Engineer: The site's most distinctive residue is a loop cysteine, one of a closely spaced pair typical of heavy-metal-associated (HMA) domains. The target is an HMA domain-containing protein from Myxococcota, possibly just one domain of it, and the binder is a nanobody, numbered sequentially.

Target: MPVVRRLFPLALCLALLMGCRGEPQIMRVELAVAGMTCDSCVQAITHEVGRLEGVRSVEVDLEAGTAVVTFTQGEIELAAIEQTIEKIGYDAEPGVATVENP

Starting nanobody: EVQLVESGGGLVQPGGSLRLSCAASGFPISESLTSWVRQAPGKGLEWVSYITSKGEFVNYADSVKGRFTISRDNSKNTLYLQMNSLRAEDTASYYCARDSRKSGPGAVWGQGTLVTVSS

Analyst: All structures and outcomes here come from computation, with nothing measured by experiment. Each candidate is compared with the incumbent, the best design so far.

Engineer: I'm thinking about E56G in the binder's CDR2. Worth it?

Analyst: Probably not; binding is predicted to fall. Glycine removes a negative charge and loosens the backbone, but neither version docks reliably, so no contact explains the drop.

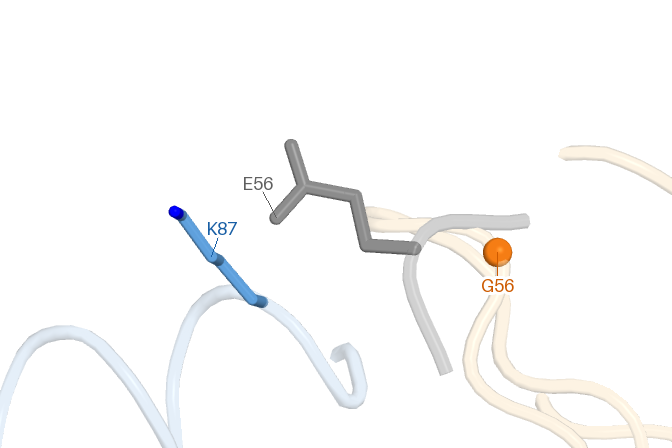
E56G beside the target's Lys87, with the old side chain gray, the new one orange and target residues blue. These views use one predicted model apiece and draw its polar contacts as dashes; only those that persist from model to model count as bonds in the text.

Engineer: Rate D99T with R101K, in CDR3: helps, hurts, or neutral?

Analyst: Hurts, by prediction. The pair removes an acid and exchanges one base for another. Placement stays uncertain, leaving the cause open, and the starting design remains the incumbent.

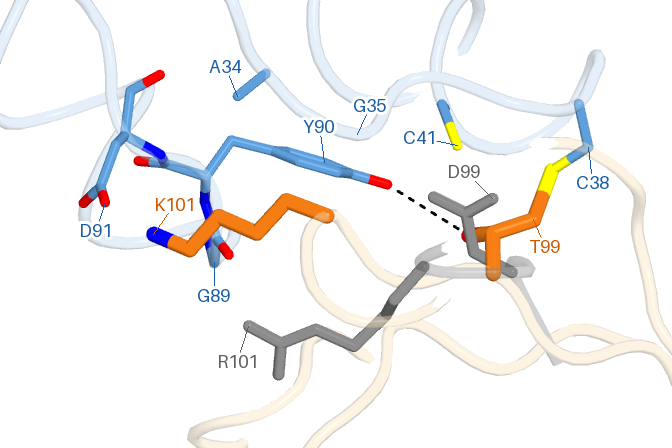
D99T and R101K near the target's Cys38, Tyr90 and Asp91.

Engineer: Is a candidate with S32Y in CDR1 and K54I in CDR2 a stronger binder than the incumbent, or a weaker one?

Analyst: A stronger one in the model, and it becomes the incumbent. A defined pose emerges: the binder's Ile54 rests against the target's Lys87 and hydrogen-bonds with it backbone to backbone, while Tyr32 grazes the target's Ile88. Removing a positive charge beside Lys87 may help, but neither substitution is isolated.

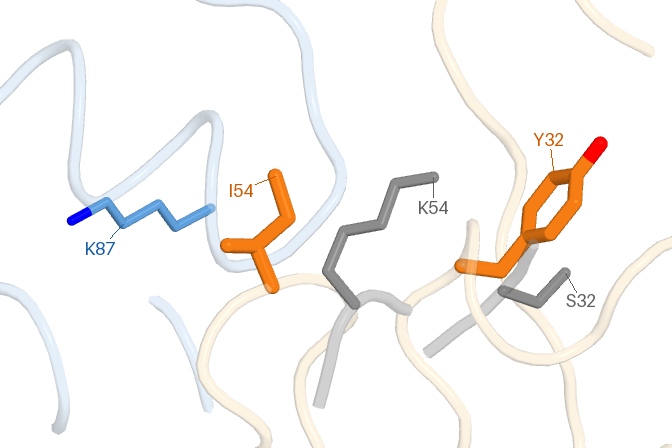
K54I and S32Y with the target's Lys87.

Engineer: True or false: T52M with A107Q would cost the binder some binding.

Analyst: True, a large loss is predicted. In the incumbent, Thr52 in CDR2 leans on the target's Ile88, and the backbone of Ala107 in CDR3 hydrogen-bonds to the target's Thr37. The candidate has no dependable pose. Either longer side chain might crowd the interface.

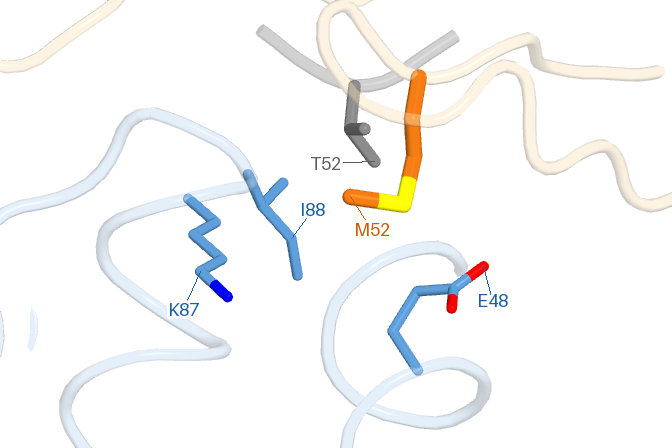
T52M with the target's Glu48, Lys87 and Ile88.

Engineer: Is the candidate with Y50R and S53E, both in CDR2, predicted to bind more strongly?

Analyst: No, it appears to bind far more weakly, and its placement becomes uncertain. The binder's Tyr50 lies along the target's helix at Gln43, Ala44 and Glu48, hydrogen-bonding to Glu48, while Ser53 pairs its backbone with the target's Lys87 and Ile88. Putting charges into these close contacts could disrupt either.

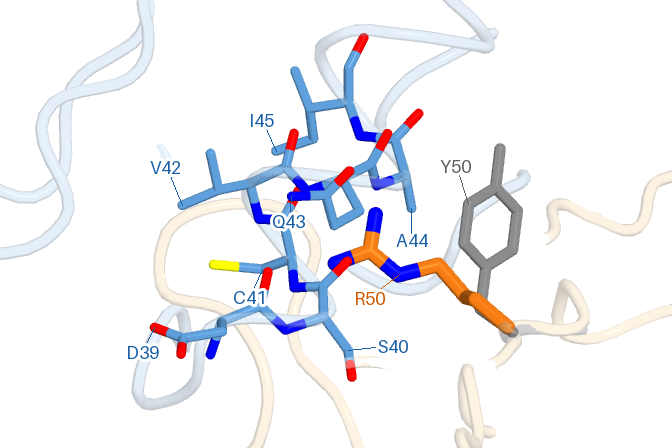
Y50R laid onto the earlier design's pose, beside the target's Ser40, Gln43 and Ala44.

Engineer: Is it correct that I54W with S100A outperforms the incumbent?

Analyst: Incorrect; predicted binding is on par, so the incumbent stays. Trp54 gives up Ile54's hold on the target's Lys87, and Ser53 loses its backbone bond there too. In CDR3, Ala100 still touches the target's Gly35 but lacks Ser100's backbone bond. Perhaps in compensation, the binder's Glu56 forms a salt bridge with Lys87, and its Phe57 reaches the target's Thr84.

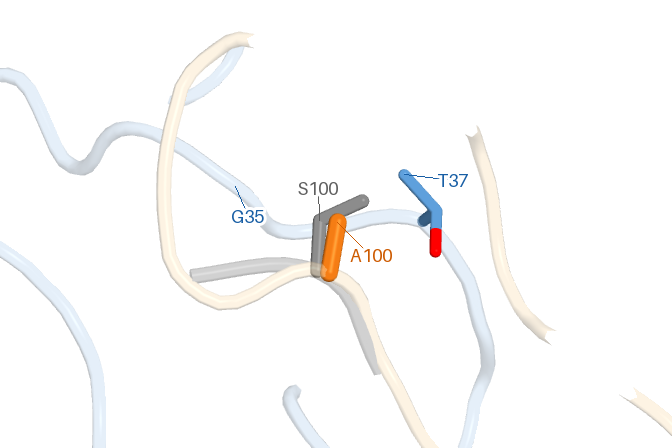
S100A with the target's Gly35 and Thr37.

Engineer: What about T52I alone? Worth it?

Analyst: Probably not; predicted binding falls sharply. The binder's Thr52 sits against the target's Ile88, and with isoleucine the docking becomes unreliable. A larger, hydrophobic side chain looks suitable for that neighbor, but may not fit among the binder's present CDR2 residues.

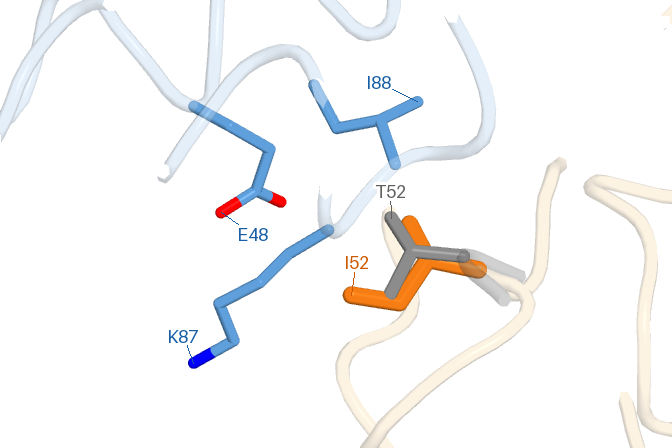
T52I with the target's Glu48, Lys87 and Ile88.

Engineer: Rate S35A, in CDR1: helps, hurts, or neutral?

Analyst: It is predicted to hurt. The binder's Ser35 hydrogen-bonds to the target's Ser40. Alanine lacks the hydroxyl, and the candidate finds no settled position, suggesting that this small polar contact helps anchor the nanobody.

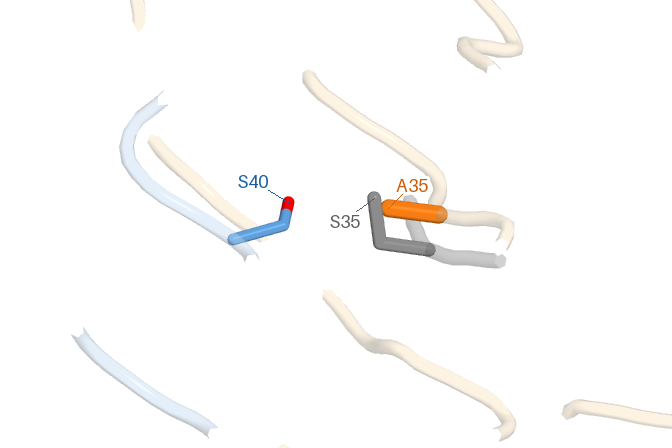
S35A with the target's Ser40.

Engineer: Which describes the Y50F candidate better, stronger or weaker?

Analyst: Much weaker, in the prediction, with no trustworthy pose. Phenylalanine keeps the ring that lies along the target's helix but cannot hydrogen-bond to its Glu48. Only the hydroxyl is removed, so I infer that the ring alone is insufficient.

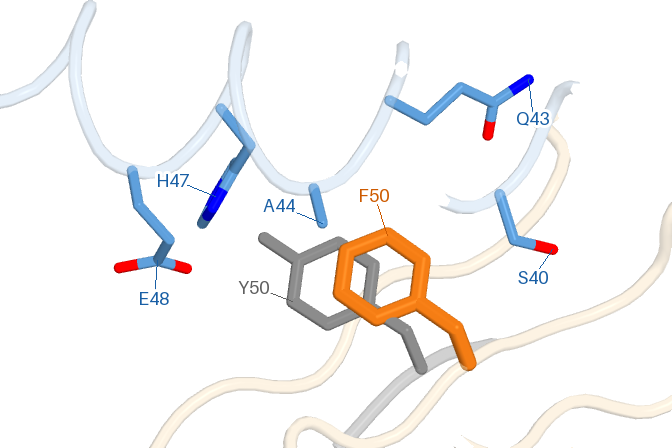
Y50F with the target's Gln43, Ala44 and Glu48.

Engineer: True or false: L33I with R101L would cost the binder some binding.

Analyst: True; the computed loss is large, and the docking is uncertain. Leu33 in CDR1 nestles among the target's Ser40, Cys41, Ala44, Ile88 and Tyr90, whereas Arg101 only brushes the target's Gly89. Isoleucine branches closer to the backbone and may fit that hollow poorly, though R101L could also contribute.

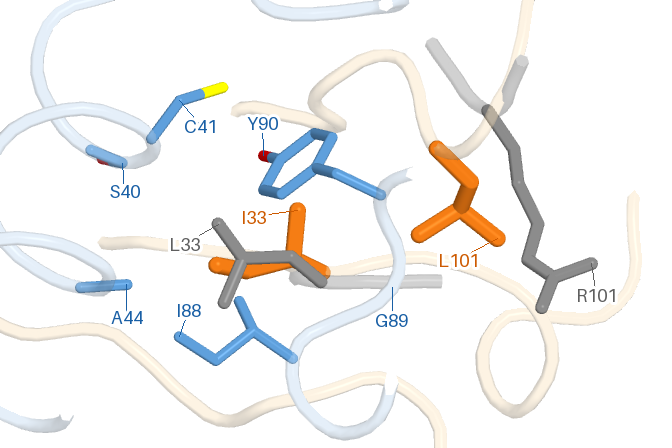
L33I and R101L with the target's Cys41, Ala44, Ile88, Gly89 and Tyr90.

Engineer: Is the K102I candidate predicted to bind more strongly?

Analyst: No, it appears to bind more weakly. Lys102 in CDR3 lies against the target's Asp91, and the isoleucine version cannot be placed reliably. A branched hydrophobic group may suit that acidic neighborhood less well than a flexible lysine.

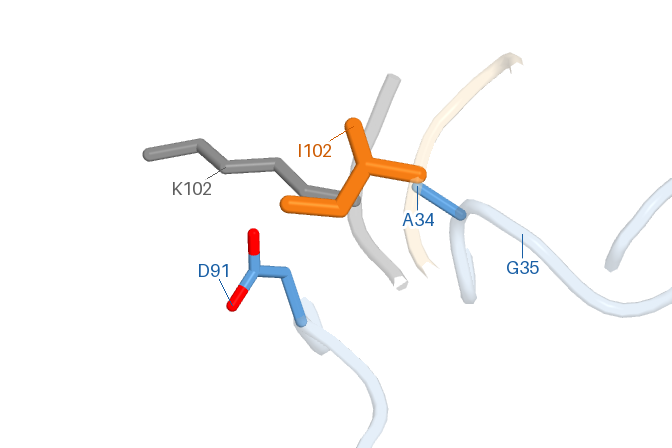
K102I with the target's Ala34, Gly35 and Asp91.

Engineer: Is it correct that S53A outperforms the incumbent?

Analyst: Correct, it is predicted to bind better and is carried forward. The binder's Ala53 keeps the same backbone hydrogen bonds as serine, to the target's Lys87 and Ile88, so the contacts don't explain the gain. Possibly a small side chain with no hydroxyl to satisfy sits more comfortably here.

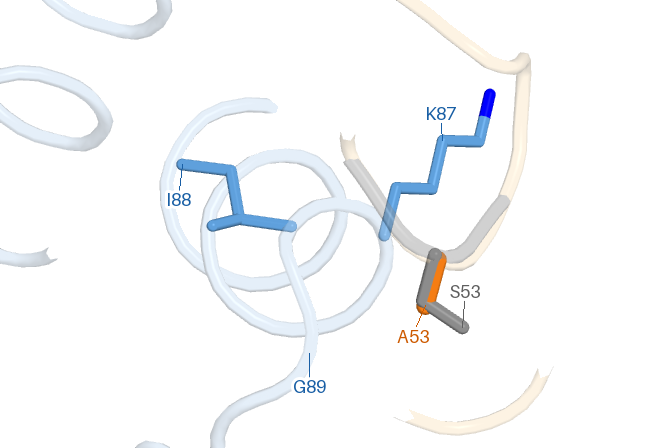
S53A with the target's Lys87, Ile88 and Gly89.

Engineer: I'm considering L33I together with A53L. Worth it?

Analyst: Probably not; a drop in binding is expected. Ile33 keeps the target's Ser40 and Tyr90 but loses Cys41, Ala44 and Ile88. Leu53 touches the target's Ile88 and Gly89, yet its backbone bonds disappear. The binder's Ile54 also leaves Lys87 and its Arg101 loses a hydrogen bond to Gly89, although Phe57 reaches Ile88. Leucine's bulk may push CDR2 away, but either substitution could be responsible.

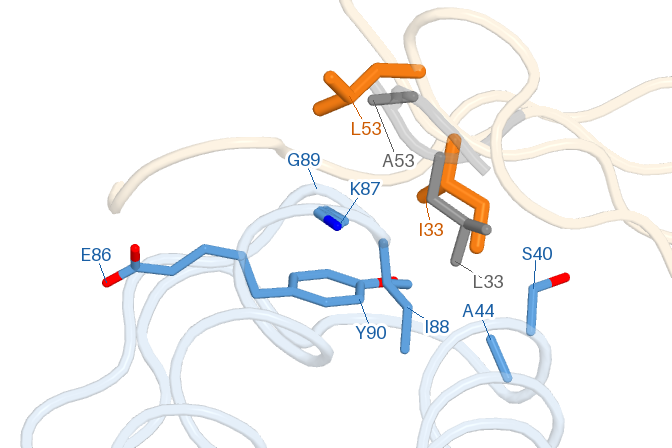
L33I and A53L with the target's Ser40, Ala44, Lys87, Ile88 and Tyr90.

Engineer: Rate T52I with F57S, both in CDR2: helps, hurts, or neutral?

Analyst: Helps greatly, by prediction, giving a new incumbent. Where Thr52 met only the target's Ile88, Ile52 also reaches Glu48 and Lys87. The binder's Phe57 merely skimmed the target's Glu48 and Arg51; Ser57 hydrogen-bonds to both, as suits a charged surface.

Engineer: Why does T52I fare differently this time?

Analyst: It now has Ala53 and Ser57 around it. Removing the phenyl ring may make room for isoleucine, but F57S never appears alone, so the credit belongs to the combination.

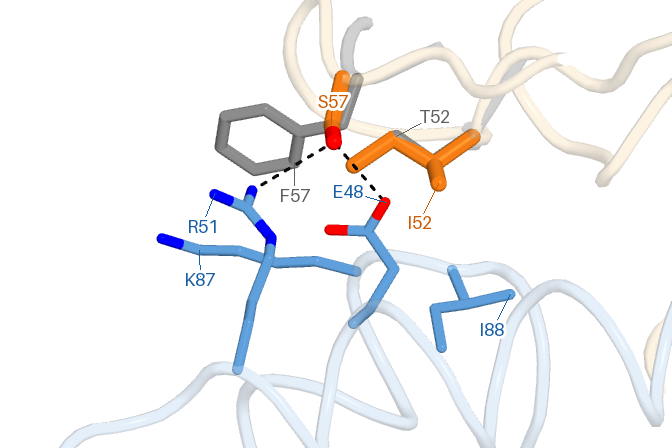
T52I and F57S with the target's Glu48, Arg51, Lys87 and Ile88.

Engineer: Does S103K, in CDR3, make a stronger binder or a weaker one?

Analyst: Neither; modelled binding is equivalent, and the incumbent stands. Ser103 has no lasting contact, and Lys103 only grazes the target's Ala34 and Gly35. Meanwhile, the binder's Lys102 loses its packing and salt bridge with the target's Asp91, so that bridge seems dispensable in this design.

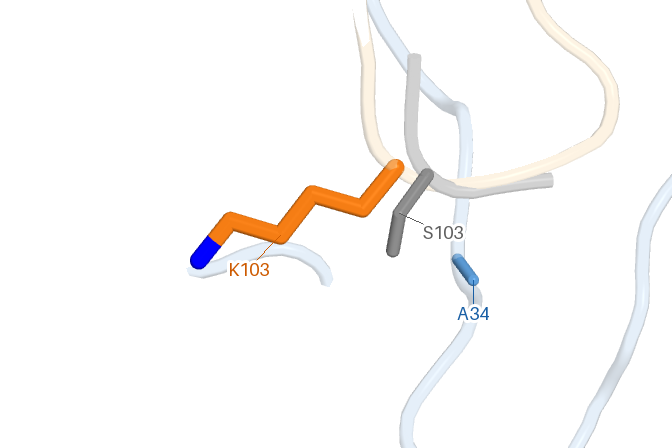
S103K with the target's Ala34.

Engineer: True or false: S100G with R101T would cost the binder some binding.

Analyst: False; a gain is predicted, and this candidate takes over. Arg101 made only glancing contacts, whereas Thr101 settles against the target's Ala34, Tyr90 and Asp91. It hydrogen-bonds to the backbones of Ala34 and Asp91 and pairs its own backbone with Gly89. Ser100 rested against the target's Gly35; Gly100 lightly touches Gly35, Gly89 and Tyr90. The binder's Asp99 leaves the target's Met36, and its Lys102 leaves Asp91. Glycine's flexibility may let the short threonine get close, though their effects aren't separated.

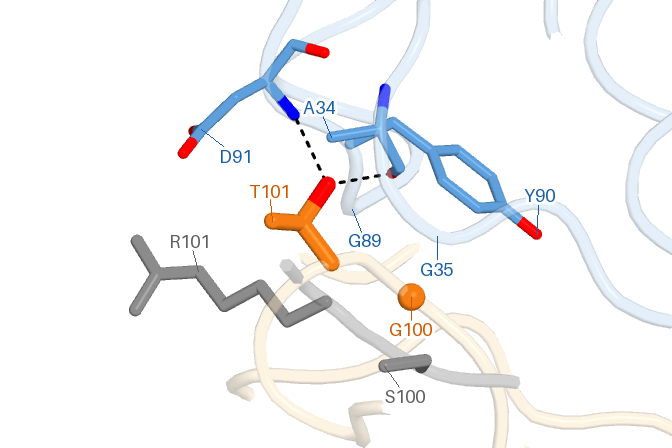
R101T and S100G with the target's Ala34, Gly35, Gly89, Tyr90 and Asp91.

Engineer: Is S35T with T101I predicted to bind more strongly?

Analyst: No, it appears weaker. The binder's Thr35 touches the target's Ser40 without serine's hydrogen bond. Ile101 still meets the target's Ala34 and Asp91 and keeps the Gly89 backbone pairing, but loses the other hydrogen bonds and the Tyr90 contact. The binder's Leu33 also slips off Cys41. Both positions trade polar bonds for plain packing, and either trade could explain the result.

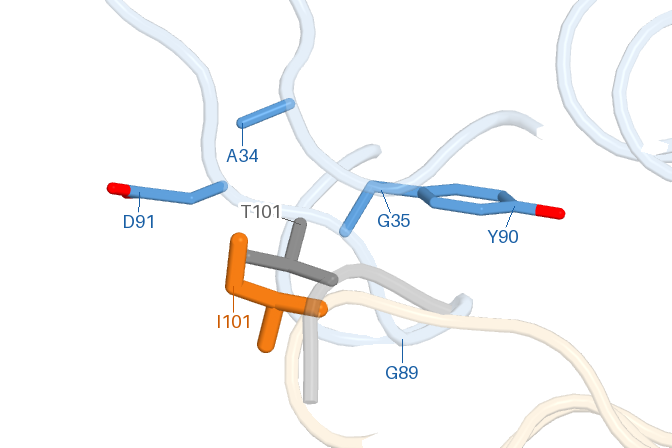
T101I with the target's Ala34, Gly89, Tyr90 and Asp91.

Engineer: Is it correct that Y32Q with I52P outperforms the incumbent?

Analyst: Incorrect; it is predicted to underperform by a wide margin. Pro52 loses Ile52's contacts with the target's Glu48, Lys87 and Ile88, and may distort CDR2. Gln32 rests against the target's Gly89, where Tyr32 brushed Ile88. The binder's Leu33 and Gly100 gain backbone bonds to the target's Ile88 and Gly35, respectively, but Leu33 loses Cys41 and Thr101 loses Ala34. I suspect the proline, without proof.

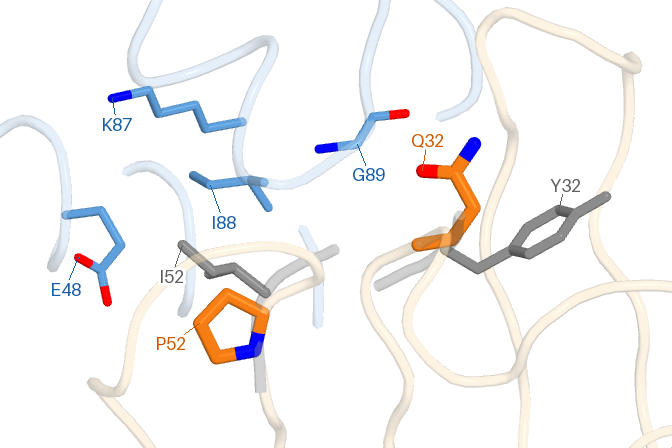
I52P and Y32Q with the target's Glu48, Lys87, Ile88 and Gly89.

Engineer: Which design comes out best overall?

Analyst: The one carrying S32Y, T52I, S53A, K54I, F57S, S100G and R101T. It is predicted to bind far better than the start, with a confidently modelled interface.

Its sequence: EVQLVESGGGLVQPGGSLRLSCAASGFPISEYLTSWVRQAPGKGLEWVSYIIAIGESVNYADSVKGRFTISRDNSKNTLYLQMNSLRAEDTASYYCARDGTKSGPGAVWGQGTLVTVSS

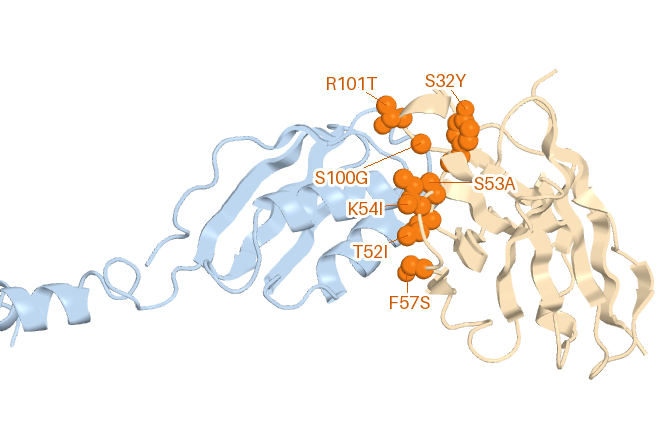
The whole final complex, with the target pale blue, the binder pale orange and side chains that differ from the start as orange spheres.

Engineer: So what does this target want from a binder?

Analyst: The predictions favor close packing supported by precisely placed hydroxyls. The binder's Leu33 fills the hollow lined by the target's Cys41, Ala44, Ile88 and Tyr90. Along the target's helix, the binder's Ser35 bonds to Ser40, Tyr50 to Glu48, and Ser57 to Glu48 and Arg51, with its Trp47 and Asn59 adding packing.

At the target's Lys87 and Ile88, the models favor a small Ala53, whose backbone pairs with the target's alongside that of Ile54. Hydrophobic Ile52 suits this patch when accompanied by Ala53 and Ser57. In CDR3, they favor a short, polar Thr101 next to Gly100, bonding to the target's loop backbones. The binder's Asp99 and Ala107 hold the target's Thr37 and Cys38, with Asp99 also bonding to Tyr90.

The predictions argue against removing the hydroxyl at binder position 35 or 50, or placing isoleucine at 102. Less certainly, because these substitutions come in pairs, they disfavor isoleucine at 33, proline or methionine at 52, bulk or charge at 53, and a purely hydrophobic side chain at 101.